Student: The target is the FKBP-type PPIase domain of trigger factor from Streptomyces avermitilis.

Target sequence: GDVVTLDLEAKVDGEVLEDGVAEGVSYTIGSGELLDGIDDAVKGLEAGGETTFTSELKGGSAAGKEAEVTVKVSQVAARELP

Starting binder: PSVAEIMNIAARNAAGASDKQAKKIVILVFMLHGGYKNEKEKKKIERRFDIYLEKIEKYRKKKALEKLLLQ

Backbone model:
């Protein structure tokens, strides 16, 4: 899968989680490494594309709660080596 | 996943980011994988960030070498 650069923001009950915000994440689409639902949510997005989906948090102070996760794709690069 | 697996995931995902954002990415990845549940455990991860940064630098160097080999 392609490697993308993502910005992430997670909200629980409408409030942004302090630990749920990060920019410049290097994510391999299809890897399943980041969180459940992200691969389906970013499917078909182009650079500058943004989507929001729901996923359950496994850790942090809100563990076990559903988060509304917004993902913005800032760069898409094809995998170049094996 | 084990702590070592989470650390490897965090380092790969942080390799393209600034050091400031790399710290946030490490905390985010640990949260997403259940690597901490309270502030005390979170602070342990933060205190060990120098170790995580070392692993991040390995991935940064690997990526840079791969670019050179493609030229």
């Amino acid at each position: 899968g392609d490697v993308v650069t993502l910005d992430l923001e997670a909200k629980v009950d409408g409030e942004v989680l302090e630990d749920g915000v990060a920019e410049g994440v290097s994510y391999t689409i299809g890897s399943g490494e980041l969180l459940d639902g992200i691969d389906d949510a970013v499917k078909g997005l182009e650079a500058g594309g943004e989507t929001t989906f729901t996923s359950e948090l496994k850790g942090g102070s809100a563990a076990g709660k559903e988060a509304e996760v917004t993902v913005k794709v800032s760069q898409v690069a094809a995998r170049e080596l094996p | 996943p084990s702590v070592a697996e989470i650390m490897n995931i965090a380092a790969r995902n942080a390799a393209g980011a600034s050091d400031k954002q790399a710290k946030k990415i490490v905390i985010l990845v640990f949260m997403l994988h259940g690597g901490y549940k309270n502030e005390k455990e979170k602070k342990k991860i933060e205190r060990r960030f120098d170790i995580y940064l070392e692993k991040i630098e390995k991935y940064r160097k690997k990526k840079a070498l791969e670019k050179l080999l493609l030229q």

Tutor: All the structures and binding changes we discuss are computed predictions, not laboratory measurements.

Student: The first variant is Ile9Ala/Ile27His/Gly34Gln. Binder Ile9 rests against target Glu33, Ile27 against target Asp19, and Gly34 grazes target Lys58 and Gly59. What happens?

Tutor: Predicted affinity decreases sharply, and the binder cannot be placed reliably on the target. Lost packing or a crowded loop could be responsible, but the edits cannot be separated. We keep the starting design.

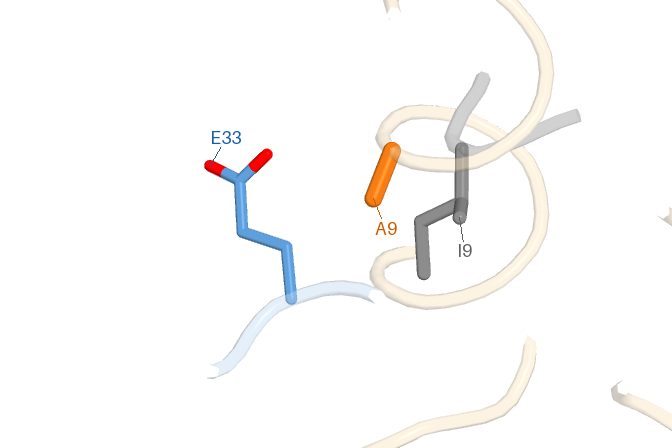
Ile9Ala beside target Glu33, with the old side chain gray, the new one orange and target residues blue. These views use one predicted model apiece and draw its polar contacts as dashes; a bond that most other predictions lack is treated as absent in the text.

Student: What about Asn13Met/Leu28Phe/Leu32Val? In the first helix, Asn13 touches target Val25 and shares a backbone hydrogen bond with Ser26. In the second, Leu28 meets target Leu8 and Gly20, and Leu32 meets target Leu34 and Leu35.

Tutor: Predicted affinity increases, making this the best design so far. Met13 keeps the old contacts and adds target Tyr27, Glu33 and Leu34. Phe28 extends to target Ala22 and Leu35, while Val32 retains only Leu35. The larger side chains at 13 and 28 probably cover this mostly hydrophobic surface better, though no single edit can take the credit.

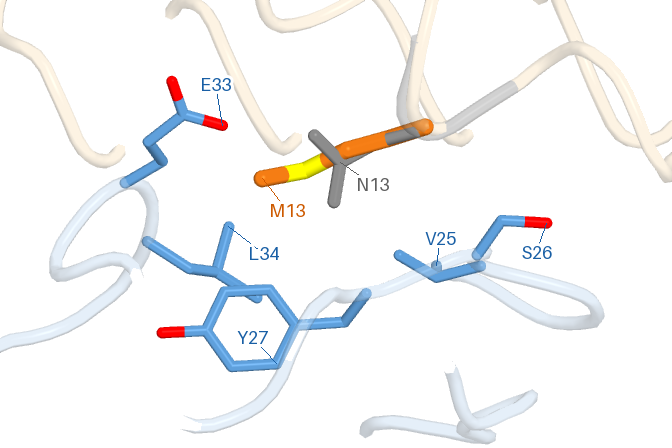
Asn13Met with target Val25, Ser26, Tyr27, Glu33 and Leu34.

Student: On that design comes Ile9Leu/Gly34Val/Lys63Glu/Leu70Met. Ile9 touches target Glu33, Gly34 skims target Lys58 and Gly59, Lys63 has no steady partner, and Leu70 meets target Leu81.

Tutor: There is a large decrease in predicted affinity. Leu9 and Val34 keep similar contacts and Met70 shifts to target Glu80, which explains little. Branched valine may strain a loop shape that glycine adopts easily.

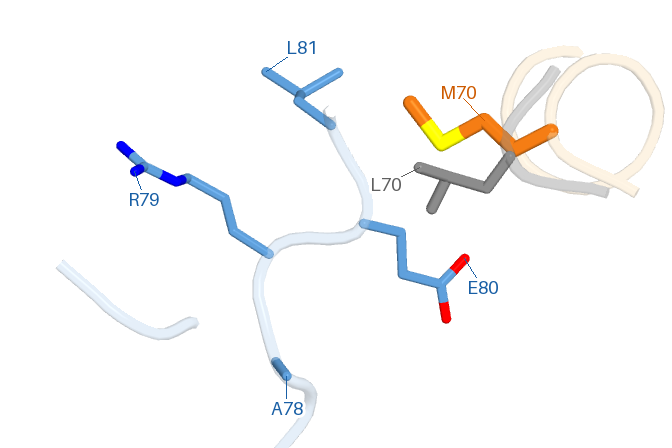
Leu70Met near target Glu80 and Leu81.

Student: And Ile25Trp/Phe28Leu/Glu66Ile? Binder Ile25 lies on target Val25, Phe28 covers the patch around target Leu8, and Glu66 touches target Leu81.

Tutor: Predicted affinity decreases steeply. Trp25 reaches additional hydrophobic target residues, including Leu6 and Ile38, but Leu28 holds only Leu8. The binder also loses Arg12's salt bridge to target Glu33 and Met13's backbone bond to target Ser26. The bulky tryptophan may gain its contacts by displacing the first helix.

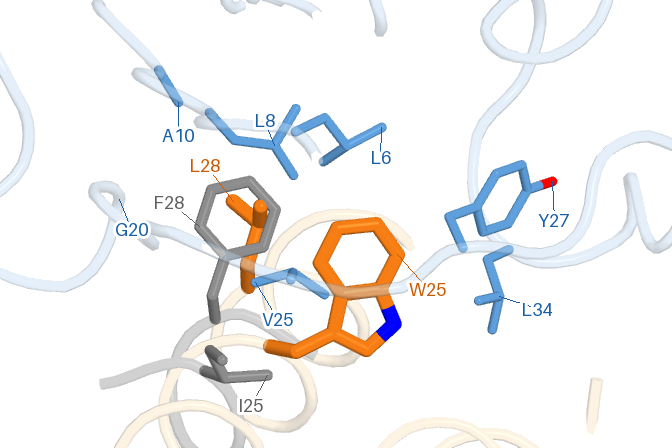
Ile25Trp/Phe28Leu with target Leu6, Leu8, Val25, Tyr27 and Leu34.

Student: Next is Ala17Trp/Phe28Leu/Lys37Ile/Lys42His. Phe28 sits as before, Ala17 brushes target Glu23 and Gly24, Lys37 skims the target's Gly60 loop, and Lys42 forms salt bridges with target Glu18 and Asp19.

Tutor: Predicted affinity decreases greatly, with no dependable binding arrangement. Removing both the aromatic ring and a positive charge facing acidic residues is a plausible cause.

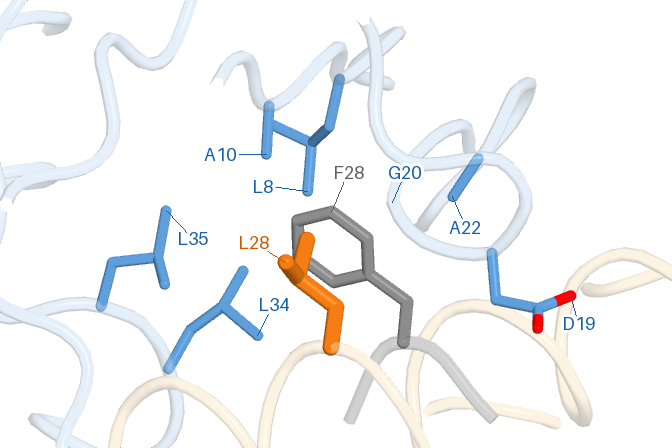
Phe28Leu among target Leu8, Gly20, Ala22, Leu34 and Leu35.

Student: How does Ile9Thr/Ala17Ser/Gln21Arg fare? Ile9 leans on target Glu33, while Ala17 and Gln21 make only glancing contact around target Glu23.

Tutor: It decreases predicted affinity, although Arg21 gains a salt bridge to target Glu23 and Thr9 still touches Glu33. The binder's far end loses contact with target Leu81. Threonine also favors helices less than isoleucine does, which might contribute.

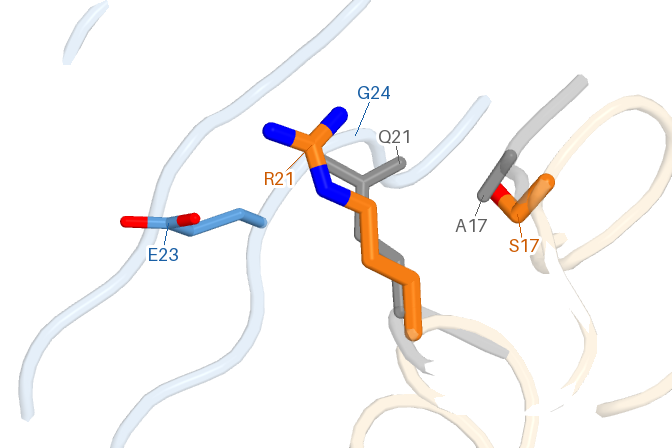
Ala17Ser/Gln21Arg beside target Glu23 and Gly24.

Student: Then Asn8Asp/Lys20Glu/Lys24Arg. Asn8 and Lys20 have no steady target contact, and Lys24 just reaches target Val21 and Ala22.

Tutor: Predicted affinity increases, and all three edits carry forward. Their contacts are essentially unchanged and do not explain the gain. Glu20 and Arg24 lie a helical turn apart, so their opposite charges might stabilize the binder itself.

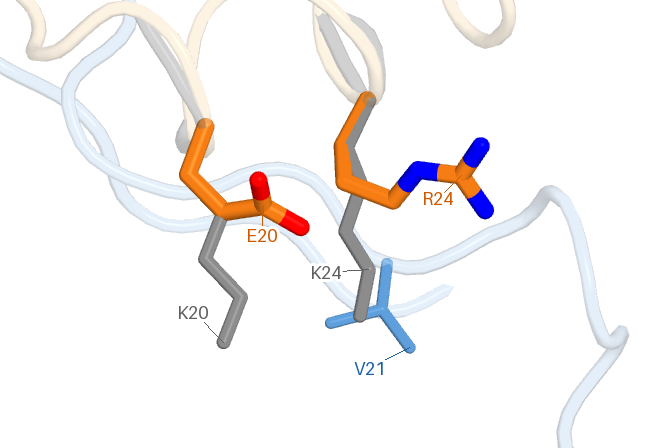
Lys20Glu/Lys24Arg near target Val21.

Student: What of Arg24Asn/Met31Ala/Val32Leu? Arg24 grazes target Val21 and Ala22, Met31 touches target Asp19 and bonds backbone to backbone with Gly59, and Val32 meets target Leu35.

Tutor: Here predicted affinity decreases. Ala31 keeps the backbone bond but leaves target Asp19. Leu32 touches target Leu34 and Leu35, while binder Phe28 loses both. The longer leucine may compete with the ring, or the missing methionine packing may matter.

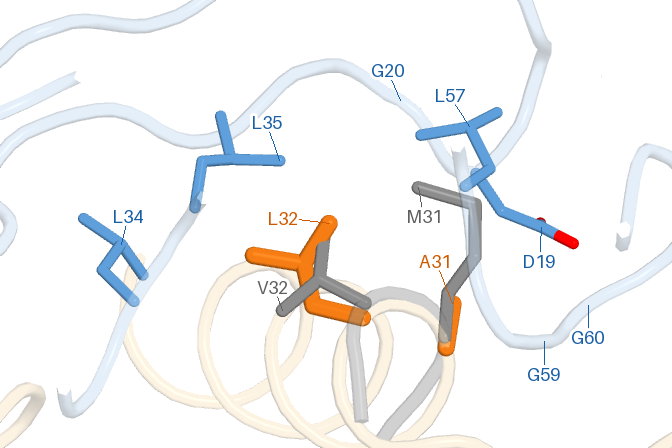
Met31Ala/Val32Leu with target Asp19, Leu34, Leu35 and Gly59.

Student: Consider Met13Tyr/Gln21His/Lys67Arg. Met13 lies across target Val25, Tyr27, Glu33 and Leu34, Gln21 brushes target Glu23 and Gly24, and Lys67 has no steady partner.

Tutor: Predicted affinity decreases substantially, despite new hydrogen bonds from Tyr13 to target Ser31 and from His21 to target Glu23. Position 13 loses target Glu33, and Phe28 loses target Leu34. A rigid ring may fit here less well than flexible methionine.

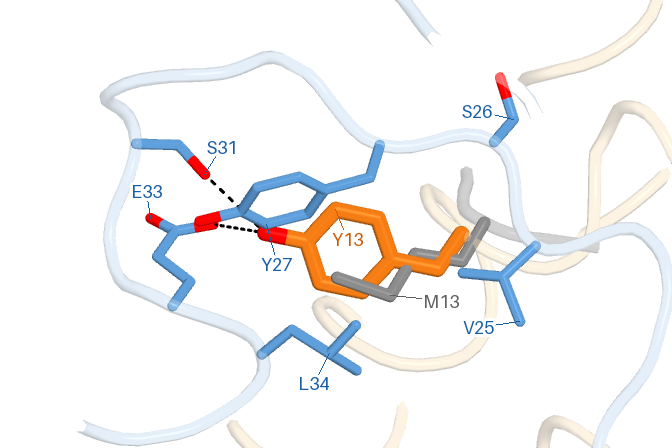
Met13Tyr with target Val25, Tyr27, Ser31, Glu33 and Leu34.

Student: And Glu20Lys/Lys37Phe/Leu70Asn? Of these, only Lys37 currently touches the target, lightly, at Gly60 and Ser61.

Tutor: The result is a decrease in predicted affinity. Phe37 forms a backbone bond with target Gly60, but binder Tyr36 loses its hydrogen bonds to both Gly60 and Asp19. The loop seems to trade away a better arrangement, though reversing the charge at 20 could also contribute.

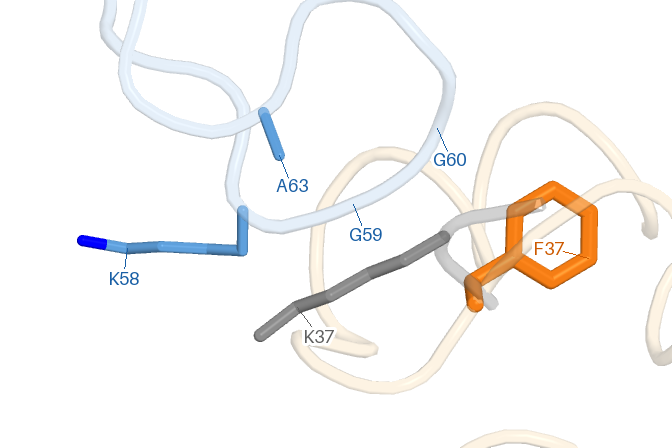
Lys37Phe beside target Lys58, Gly59, Gly60 and Ala63.

Student: Now Ala17Asp/Gln21Phe/Gly34Tyr/Lys67Val. Ala17 and Gln21 skim target Glu23 and Gly24, Gly34 skims target Lys58 and Gly59, and Lys67 makes no lasting contact.

Tutor: Predicted affinity decreases sharply, and no convincing complex emerges. Tyrosine might crowd the loop, or Asp17 might repel target Glu23, but both are guesses.

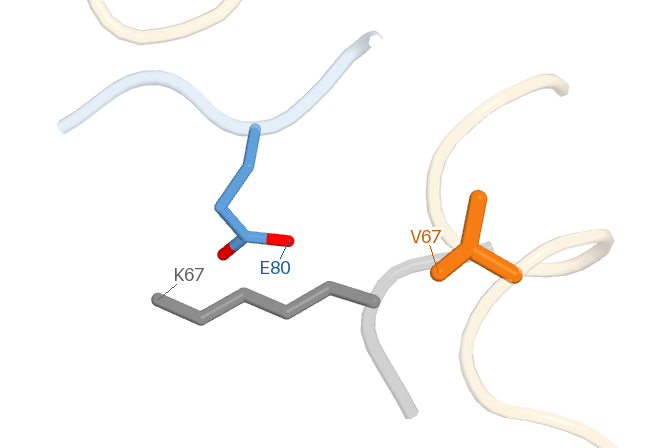
Lys67Val near target Glu80, with the variant overlaid on the earlier design's pose.

Student: What about Arg24Leu/Val32Ile/Gly34Ala/Tyr36Trp? Arg24 and Gly34 touch the target lightly, and Val32 meets target Leu35. Tyr36 hydrogen-bonds to target Asp19 and lies on Gly60, sharing a backbone bond with it.

Tutor: Predicted affinity is about unchanged, so the best design so far stays. Trp36 keeps the Gly60 contacts and rests against target Asp19 without the hydrogen bond. Ile32 adds target Leu34, and Ala34 meets target Lys58. Added packing may offset what is lost.

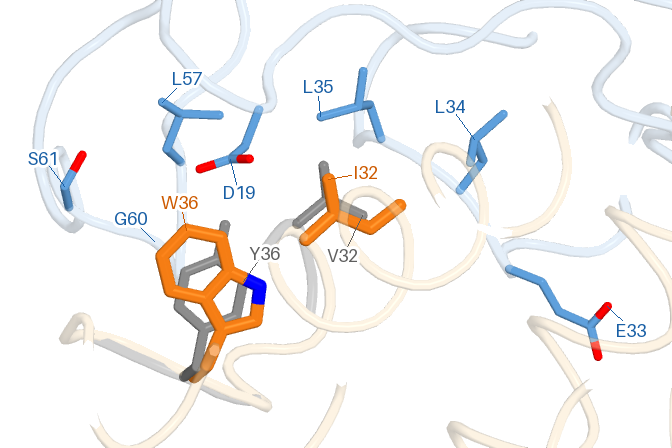
Val32Ile/Tyr36Trp with target Asp19, Leu34, Leu35 and Gly60.

Student: Next, Ile25Val/Phe28Arg/Lys42Glu. Ile25 touches target Val25, Phe28 nestles among target Leu8, Leu34 and Leu35, and Lys42 pairs with target Asp19.

Tutor: A large decrease in predicted affinity follows, and the binder's position becomes uncertain. The chemistry suggests why: arginine brings charge to a hydrophobic patch, and glutamate would face another acid.

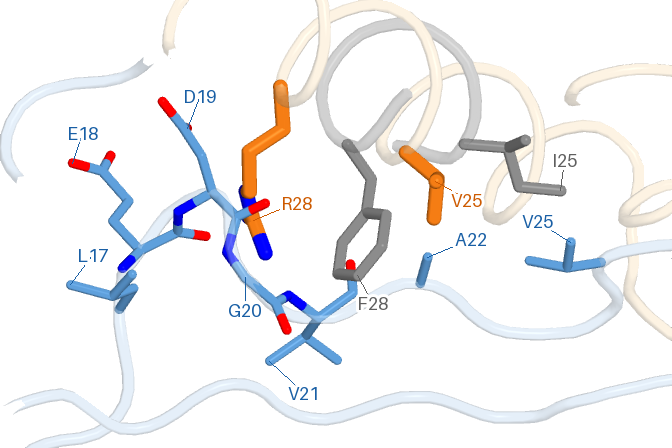
Ile25Val/Phe28Arg near target Gly20, Ala22 and Val25, with the variant overlaid on the earlier design's pose.

Student: And Arg12Ala/Gly34Ala/Lys37Ile? Arg12 makes the salt bridge to target Glu33, while Gly34 and Lys37 graze the target's Gly60 loop.

Tutor: Predicted affinity decreases greatly. The salt bridge disappears, as do the hydrogen bonds from Met31 to target Gly59 and from Tyr36 to target Asp19 and Gly60. Since Ala34 is tolerated in another combination, the other two edits are likelier causes.

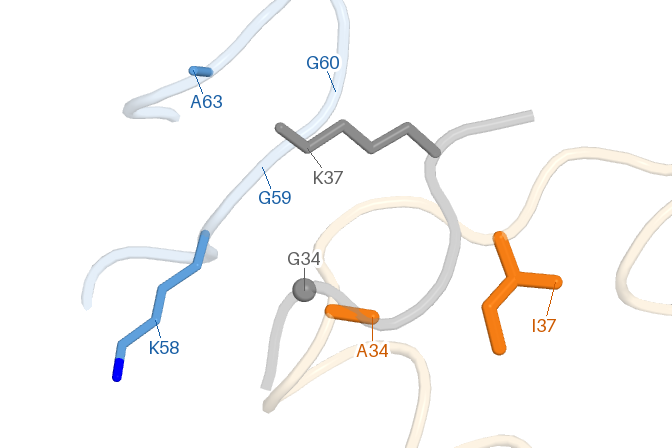
Gly34Ala/Lys37Ile beside target Lys58, Gly59, Gly60 and Ala63.

Student: How about Arg12Lys/Met31Glu/Tyr36Glu? Arg12 pairs with target Glu33, and Met31 and Tyr36 each link target Asp19 with the target's glycine loop.

Tutor: This decreases predicted affinity steeply. Lys12 preserves the salt bridge, but Glu36 has no steady contact. Glu31 finds hydrogen bonds to target Gly60 and Ser61, yet sits close to the negative Asp19. Repulsion and the lost aromatic ring probably outweigh those bonds.

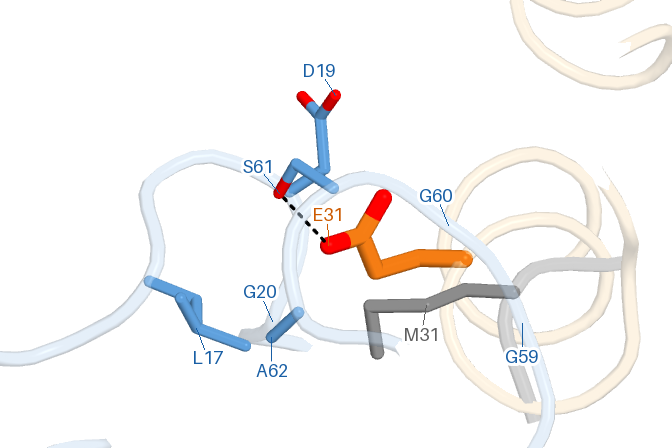
Met31Glu with target Leu17, Asp19, Gly60 and Ser61.

Student: Then Lys55Ile/Glu57Asn/Lys61Arg/Leu70Asn, in the binder's third helix and tail. None of these residues steadily touches the target.

Tutor: Predicted affinity increases, and this becomes the best design so far. The new residues make no steady target contact either, although binder Lys37 now settles against target Ala63. The effect may be indirect, and the contacts offer no clear explanation.

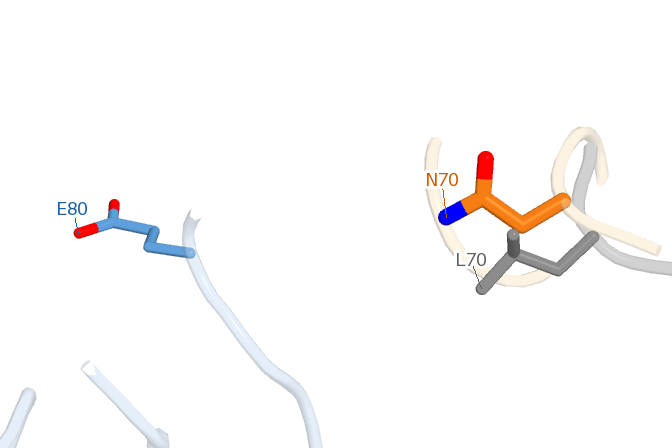
Leu70Asn shown with target Glu80.

Student: From there, what does Met13Arg/Val32Ala/Glu54Pro do? Met13 spans target Val25, Tyr27, Glu33 and Leu34, Val32 meets target Leu35, and Glu54 has no steady partner.

Tutor: Predicted affinity decreases sharply. Arg13 keeps the backbone bond but loses target Glu33 and Leu34, while Ala32 still reaches Leu35. Poorer hydrophobic coverage may contribute, and proline could disrupt the third helix.

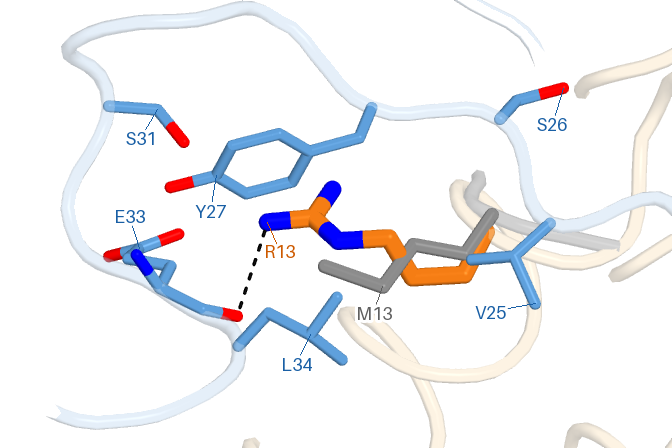
Met13Arg with target Val25, Ser26, Tyr27, Glu33 and Leu34.

Student: And Arg12Tyr/Tyr36Phe/Lys37Arg? Arg12 pairs with target Glu33, Tyr36 bonds to target Asp19 and Gly60, and Lys37 touches target Ala63.

Tutor: Predicted affinity shows a large decrease. Tyr12 cannot form the salt bridge, Phe36 keeps target Gly60 but lacks the hydroxyl for Asp19, and Arg37 leaves target Ala63. The Trp36 variant tolerates losing that Asp19 bond, so the missing salt bridge may matter more.

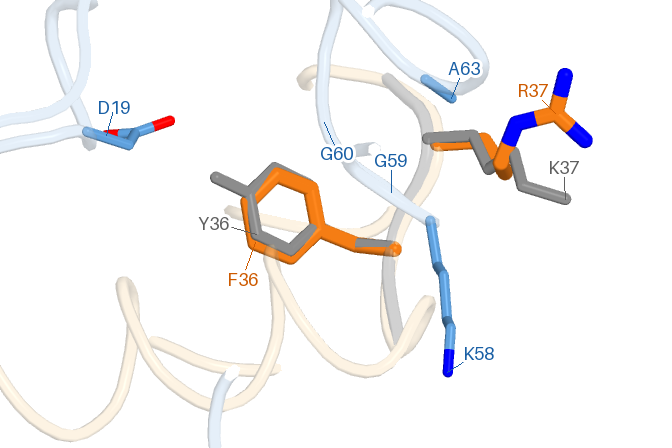
Tyr36Phe/Lys37Arg near target Asp19, Gly60 and Ala63.

Student: Which design is best overall?

Tutor: The one combining Asn13Met/Leu28Phe/Leu32Val, Asn8Asp/Lys20Glu/Lys24Arg and Lys55Ile/Glu57Asn/Lys61Arg/Leu70Asn. Its predicted affinity is far above the starting design's, and its interface is modelled with confidence.

Final binder: PSVAEIMDIAARMAAGASDEQAKRIVIFVFMVHGGYKNEKEKKKIERRFDIYLEIINKYRRKKALEKLLNQ

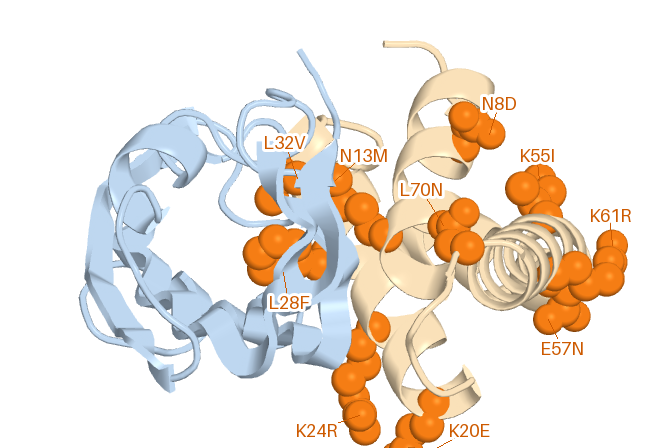
The whole final complex, with the target pale blue, the binder pale orange and side chains that differ from the start as orange spheres.

Student: So what does this target want from a binder?

Tutor: Because the edits come in groups, each position's role is an inference. The predictions favor a hydrophobic center: flexible Met13 over target Val25, Tyr27 and Leu34, aromatic Phe28 among target Leu8, Leu34 and Leu35, and moderately sized Ile25 and Val32 alongside.

Around that center, they favor positive charges facing the target's acids, with Arg12 at Glu33 and Lys42 at Asp19. Binder Ile9 also rests on Glu33, and binder Ile27 and Met31 on Asp19. Backbone hydrogen bonds tie binder positions 13, 31 and 36 to target Ser26, Gly59 and Gly60, respectively. The binder's loop does best with glycine or perhaps alanine at 34, tyrosine or perhaps tryptophan at 36, and lysine at 37.

The predictions disfavor charge in the hydrophobic center, acids near target Asp19, loss of the positive charge at 12, and bulkier residues such as tryptophan at 25 or tyrosine at 34. They also discourage gaining new contacts at the expense of the existing salt bridges and backbone bonds.